Target, a bacterial arylsulfatase: MTGLTLLHTSPVHVPVFDALRDQTHPGAVLRHLVVPELLDRARELGSEAVAGQVREVLEGVRGPVLVTCSTVGAVAESLGPLLGVPVSRVDRPMAAEAVRLGPRIVVLAAVESTLGPTGELIAQEAAGRPVRVRGRLVDGAWERFEAGDGDGYLEVVARAAEAVEDADVIVLAQASMAGAARLARTRVPVLSSPAAGLAAALLGGHTG

Starting nanobody, numbered sequentially along the chain: EVQLVESGGGLVQAGGSLRLSCVASGITISHNVMAWYRQPPGNERDWVATIYRDKTAYADSVKGRFTVSRDNAKNTLYLQMNSLEPEDTATYYCWDVNRQIWGQGTLVTVSS

Predicted starting complex, target first:
């Protein structure tokens, strides 16, 4: 039985992806690796500094890997050839869709360390097509997340999405923000990474 | 207002075919993860199929008989149901994973 290994930097993602699996891919096998210190180190020392640890954590993994942390995603993807298994970042399908819906893209993040990697990912997916990417940090959101106030976190993010003007699409840069898309009352498409990223990894993202 | 509206249900004899439609308004579904579910009378909703872009997955009970597809120009999701059996009798719902919204459902009755 081939399974998908998910590399998380927060335990909050485990129930999210298990629920998505149950809702859209019942019976798919998910294996969760939660390594919070990867994010801590990447924020302190830069994402390239964690490459060795990511390699070590993924040593011996026999199937495809989905990396759910937006800060660590690029480093982890780069290790796929070395590891001999497909490694993909959860936010790549979301970035591709943002480019399709653009050109005016607003990226919302709760932590500043995510804005750069997300902007770079969108630029890669644009492949020279003109897009206008604006990053915005949602004040107060990360404090609520760290305090365990998940509902308050998603509410603050949803309100920030509603305040966005002059945008063709809003990107919720962090997987933890996904529920805010449901709460936000806006005509602007609000994209999140977990559902599309999981579907791509399970249905063919690593094979096509 | 965001809506999913299913249609195409009806009464059909065992062995017959039916094509269900789910028209989306207020959202674009072209690259969303979309699913079909069904709820047999007196039972819970069961997963039927999932589609993401050009990739699909099916419940074992419908593999080879049902095909999910999407027409992006019409913002419409389809479920082609062939070789229908009485156990396929249910109200069929489409579901948008991102917004977590359901359609109102369309009833399929398969008579023996």
């Amino acid at each position: 039985m081939t399974g998908l290994t998910l590399l998380h930097t927060s335990p909050v993602h485990v129930p999210v992806f298990d629920a998505l699996r149950d809702q859209t891919h019942p019976g798919a096998v998910l294996r969760h690796l939660v390594v919070p210190e990867l994010l801590d180190r990447a924020r302190e020392l830069g994402s390239e500094a964690v490459a060795g640890q990511v390699r070590e954590v993924l040593e011996g993994v026999r199937g495809p890997v989905l990396v759910t942390c937006s800060t660590v995603g690029a480093v982890a993807e780069s290790l796929g050839p070395l590891l001999g298994v497909p490694v993909s970042r959860v936010d790549r399908p979301m970035a591709a869709e943002a480019v399709r819906l653009g050109p005016r893209i607003v990226v919302l993040a709760a932590v500043e360390s995510t804005l750069g990697p997300t902007g770079e990912l969108i630029a890669q997916e644009a492949a020279g097509r003109p897009v206008r990417v604006r990053g915005r940090l949602v004040d107060g959101a990360w404090e609520r997340f760290e305090a365990g106030d998940g509902d308050g976190y998603l509410e603050v993010v949803a309100r920030a999405a509603e305040a966005v003007e002059d945008a063709d699409v809003i990107v919720l840069a962090q997987a933890s923000m996904a529920g805010a898309a449901r709460l936000a009352r806006t005509r602007v498409p609000v994209l999140s990474s977990p559902a599309a990223g999981l579907a791509a990894a399970l249905l063919g993202g690593h094979t096509g | 207002e965001v809506q999913l509206v299913e249609s195409g249900g009806g009464l059909v004899q065992a062995g017959g075919s039916l094509r269900l439609s789910c028209v989306a308004s207020g959202i674009t579904i072209s690259h969303n993860v979309m699913a079909w579910y069904r709820q047999p009378p007196g039972n819970e909703r069961d997963w039927v199929a999932t589609i993401y872009r050009d990739k699909t997955a099916y419940a074992d009970s419908v593999k080879g008989r049902f095909t999910v597809s999407r027409d992006n120009a019409k913002n419409t999701l389809y479920l082609q149901m062939n070789s229908l059996e009485p156990e396929d009798t249910a109200t069929y719902y489409c579901w948008d994973v991102n917004r977590q919204i359901w359609g109102q459902g369309t009833l399929v009755t398969v008579s023996s």

The site is mostly helical. It includes a nonpolar strip of target A195, A196, A199, A200 and L203, the stretch from Q23 to P26, and charged E97, R100 and R182. All structures and outcomes here are computed, and none is measured. Each mutant is built on the incumbent, the best design so far.

Here V97I+R99T is predicted to lower binding sharply. In CDR3, V97 rests against target T24 and A195, while R99 only grazes target A181 and R182. The mutant has no reliable pose. Isoleucine may crowd a snug spot, but the two swaps cannot be separated.

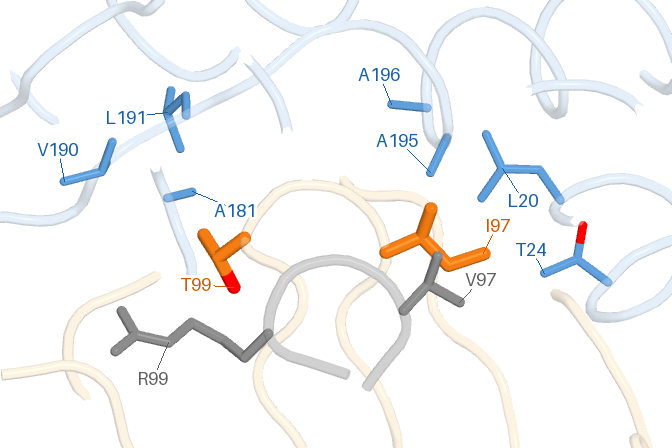
V97I+R99T near target T24, A181 and A195, with old side chains gray, new ones orange and target residues blue. The close-ups each come from a single predicted structure, whose polar contacts are dashed; the description keeps to bonds found in a majority of the models.

Predicted binding for N98W is far weaker than for the incumbent. This CDR3 asparagine only brushes target A195, and with tryptophan the complex cannot be placed with confidence. A light contact need not mean there is room for a large ring.

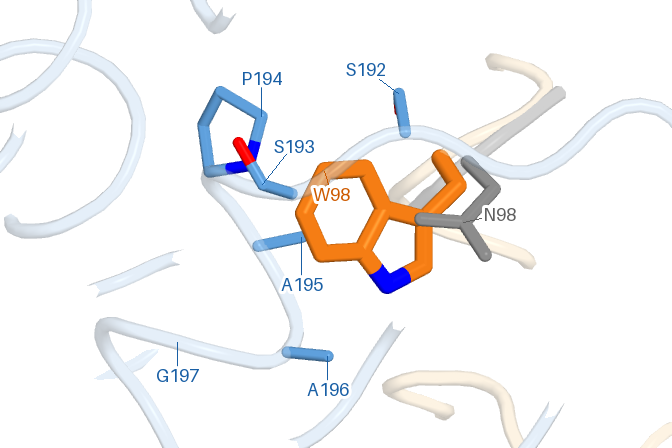
N98W laid onto the incumbent's pose, near target P194, A195 and A196.

Next to the incumbent, W95T+R99H is expected to bind much worse. The swaps remove the CDR3 tryptophan lying against target Q23 and change peripheral binder position 99. No dependable pose emerges, and either swap could be responsible.

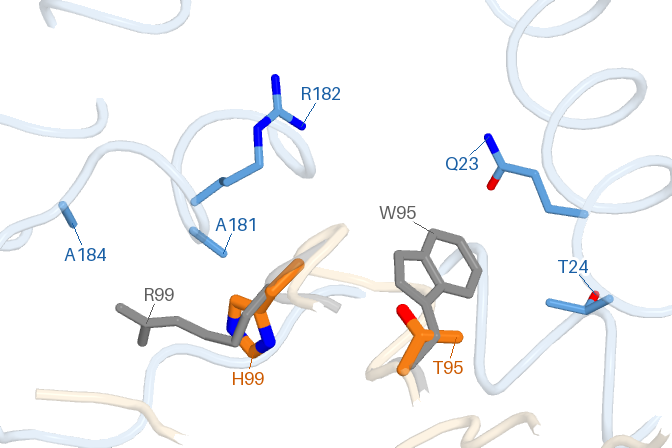
W95T+R99H laid onto the incumbent's pose, near target Q23, A181 and R182.

K55I+T56F causes a steep fall in predicted binding. In CDR2, K55 leans on target L203, which T56 just reaches. Greasier residues might seem suited to a leucine, yet the pose becomes uncertain. Lysine already offers a flexible hydrocarbon stem, which this bulkier pair may replace poorly.

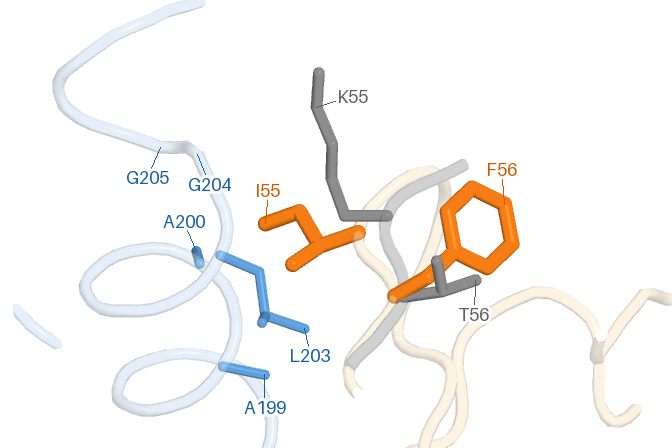
K55I+T56F laid onto the incumbent's pose, near target A200, L203 and G204.

Modelled binding for Y52K is far below the incumbent's. The CDR2 tyrosine covers target A196, A199 and A200, whereas the lysine mutant finds no convincing pose. Alanine side chains cannot compensate a buried charge, which is a likely reason.

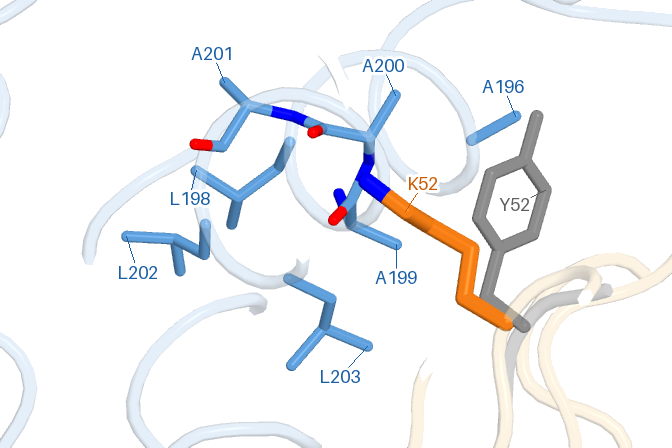
Y52K laid onto the incumbent's pose, near target A196, A199 and A200.

Against the incumbent, W95T alone is predicted to bind much worse, again without a trustworthy pose. This swap is therefore damaging even without R99H. Threonine is probably too short to replace the ring against target Q23.

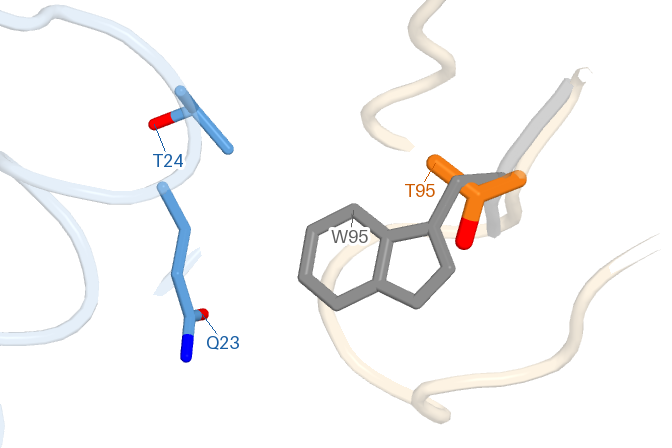
W95T laid onto the incumbent's pose, near target Q23 and T24.

Here T50K greatly lowers computed binding. T50, in CDR2, nestles against target T24 and hydrogen-bonds to its backbone. The mutant has no settled pose, suggesting that a long, charged chain cannot reproduce this close polar fit.

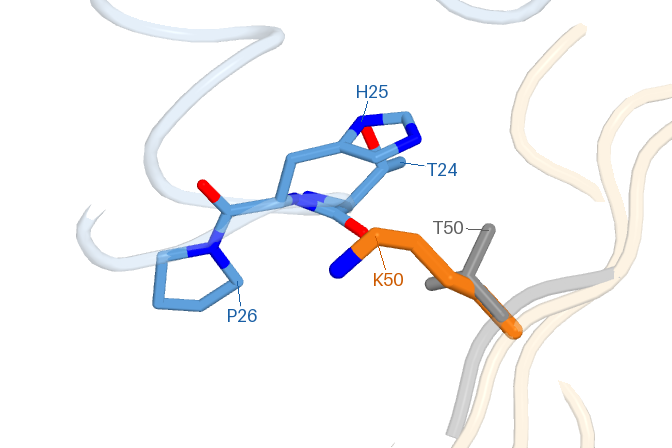
T50K laid onto the incumbent's pose, near target T24, H25 and P26.

Predicted binding for Y52L+T56A is about level with the incumbent's. Leucine covers the same target alanines as tyrosine, and binder A56 still skims target L203. The pose shifts, bringing binder V33 against target A196 and A199, but also putting binder R53 near like-charged target R100. These effects may cancel. Together with Y52K, this suggests that position 52 needs nonpolar surface more than a ring. The starting design remains the incumbent.

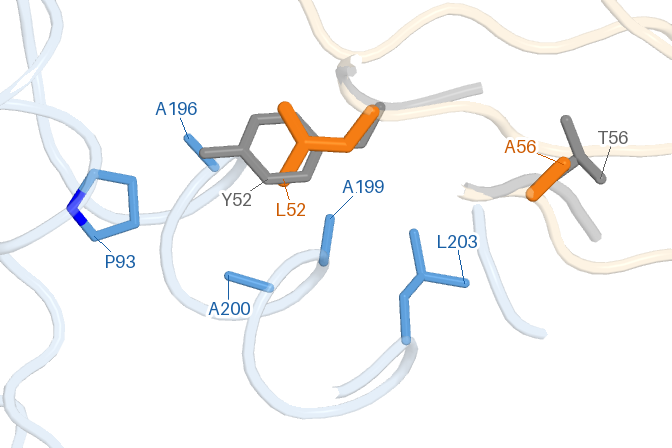
Y52L+T56A near target A196, A199, A200 and L203.

Next to the incumbent, H31Y+R99N is expected to bind better. In CDR1, tyrosine keeps histidine's packing against target E97 and R100 but loses its hydrogen bond to R100. Binder N99 only grazes target R182, and a shift in pose adds contact between binder V33 and target A199. A larger ring may help, as may removing a positive charge near target R182, though neither swap is tested alone. Both are carried forward in the new incumbent.

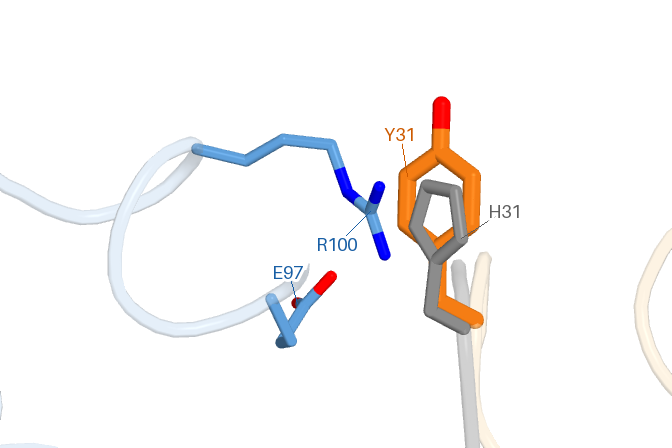
H31Y near target E97 and R100.

V33I sharply reduces predicted binding. This CDR1 valine now sits against target A195 and A199, and a single added carbon leaves the pose in doubt. Alanines let a partner approach a helix closely, so there may be no spare room.

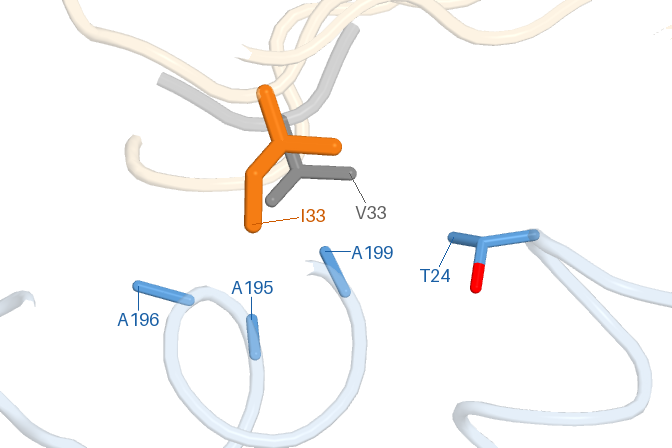
V33I near target T24, A195, A196 and A199.

Computed binding for Y31R is far weaker than for the incumbent. Arginine could in principle pair with target E97, but no credible pose results. It gives up the ring lying against target E97 and R100, and may be repelled by the latter.

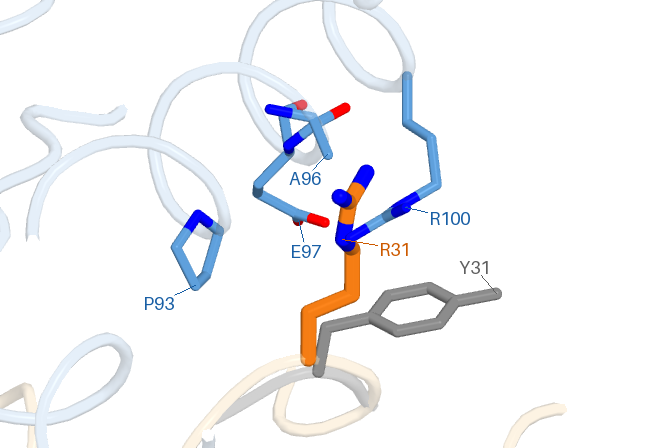
Y31R laid onto the incumbent's pose, near target P93, E97 and R100.

Compared with the incumbent, V33F is predicted to bind much worse. Valine's fit against target A195 and A199 gives way to an unresolved pose. As with isoleucine, excess bulk is a plausible cause.

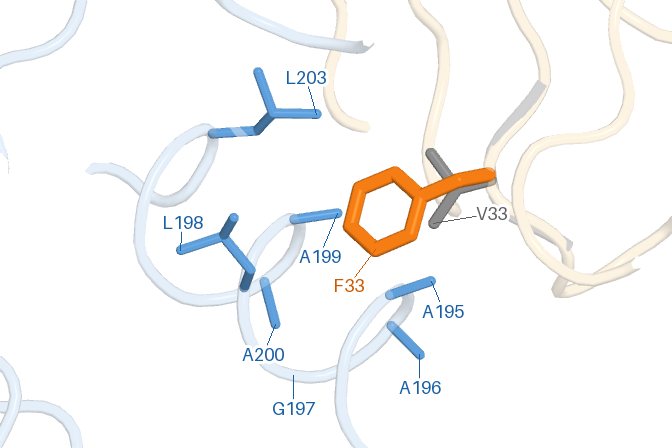
V33F laid onto the incumbent's pose, near target A195, A196 and A199.

Here T50L lowers modelled binding steeply and leaves no reliable pose. Leucine is uncharged, but like lysine it is larger than threonine and lacks its hydroxyl. Both results point to a need for a small hydrogen-bonding residue beside the backbone of target T24.

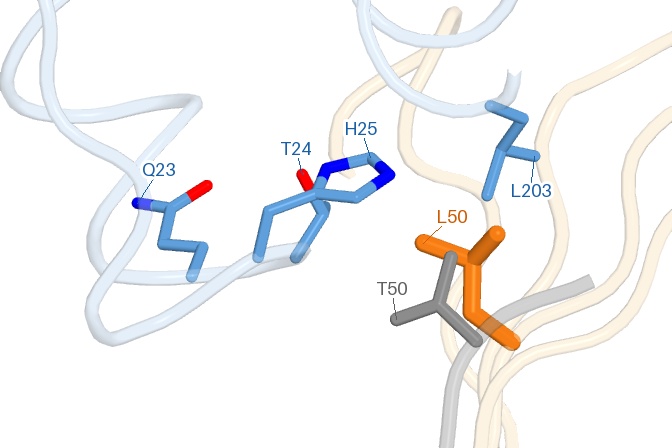
T50L near target Q23, T24 and H25.

Predicted binding for W95N is lower than for the incumbent. In this background the tryptophan only brushes target Q23, while asparagine forms a hydrogen bond to it. The contacts do not explain the loss. Since threonine also fares poorly, the ring may help support the nanobody's own binding surface.

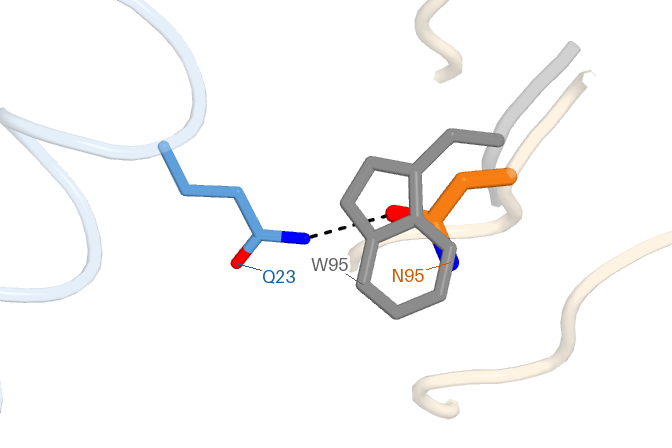
W95N near target Q23.

Next to the incumbent, V33T is expected to bind far worse, with no secure pose. Threonine has nearly valine's shape but turns a methyl into a hydroxyl where the binder meets target A195 and A199. Taken with the larger swaps, this implies that position 33 is sensitive to polarity as well as size.

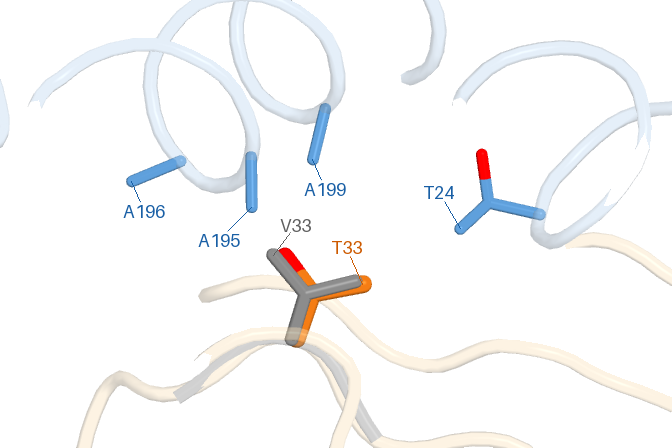
V33T laid onto the incumbent's pose, near target A195, A196 and A199.

R53K raises predicted binding greatly. The CDR2 arginine has no lasting target contact, and lysine only just reaches target E97. The gains appear at binder Y31, which now packs against target M94 and A196 and hydrogen-bonds to the backbone of target S192. Lysine keeps the charge with a smaller tip, which perhaps lets the tyrosine settle deeper. This mutant becomes the incumbent.

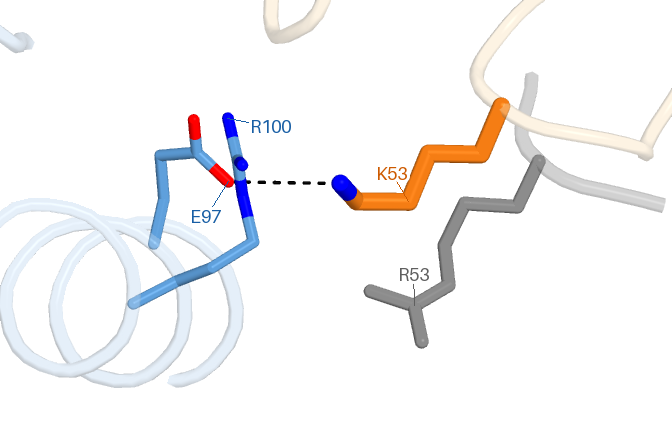
R53K near target E97 and R100.

The best design overall is H31Y+R53K+R99N, with a confidently modelled interface and far stronger predicted binding than the start.

Final nanobody: EVQLVESGGGLVQAGGSLRLSCVASGITISYNVMAWYRQPPGNERDWVATIYKDKTAYADSVKGRFTVSRDNAKNTLYLQMNSLEPEDTATYYCWDVNNQIWGQGTLVTVSS

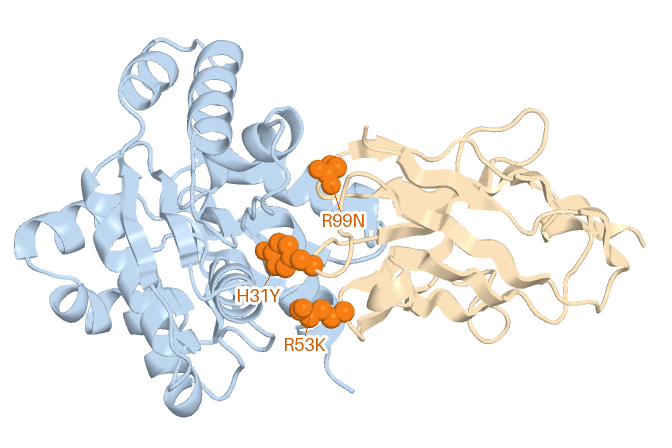
The final complex, with the target pale blue, the binder pale orange and side chains that differ from the start as orange spheres.

The predictions favor a close nonpolar fit over the target's alanine strip. Binder position 33 does best as valine, against target T24, A195 and A199. Position 52 needs a hydrophobic cover for target A196, A199 and A200, either tyrosine or, as tested alongside T56A, leucine. At position 31 they favor tyrosine, lying among target M94, E97, L191 and A196 and bonding to the S192 backbone, with lysine rather than arginine at binder position 53.

They also favor keeping the polar anchors. Binder T50 bonds to the backbone of target T24, and binder K55 to that of target A200 while leaning on L203. Left unvaried, binder S30 bonds to target R100, binder Y37 and Q100 bond to target Q23, and binder W47 covers target T24 to P26.

The swaps to avoid, by these predictions, are added bulk at binder positions 33, 50 and 98, a hydroxyl at 33, positive charge at 31, 50 or 52, and small polar replacements for W95.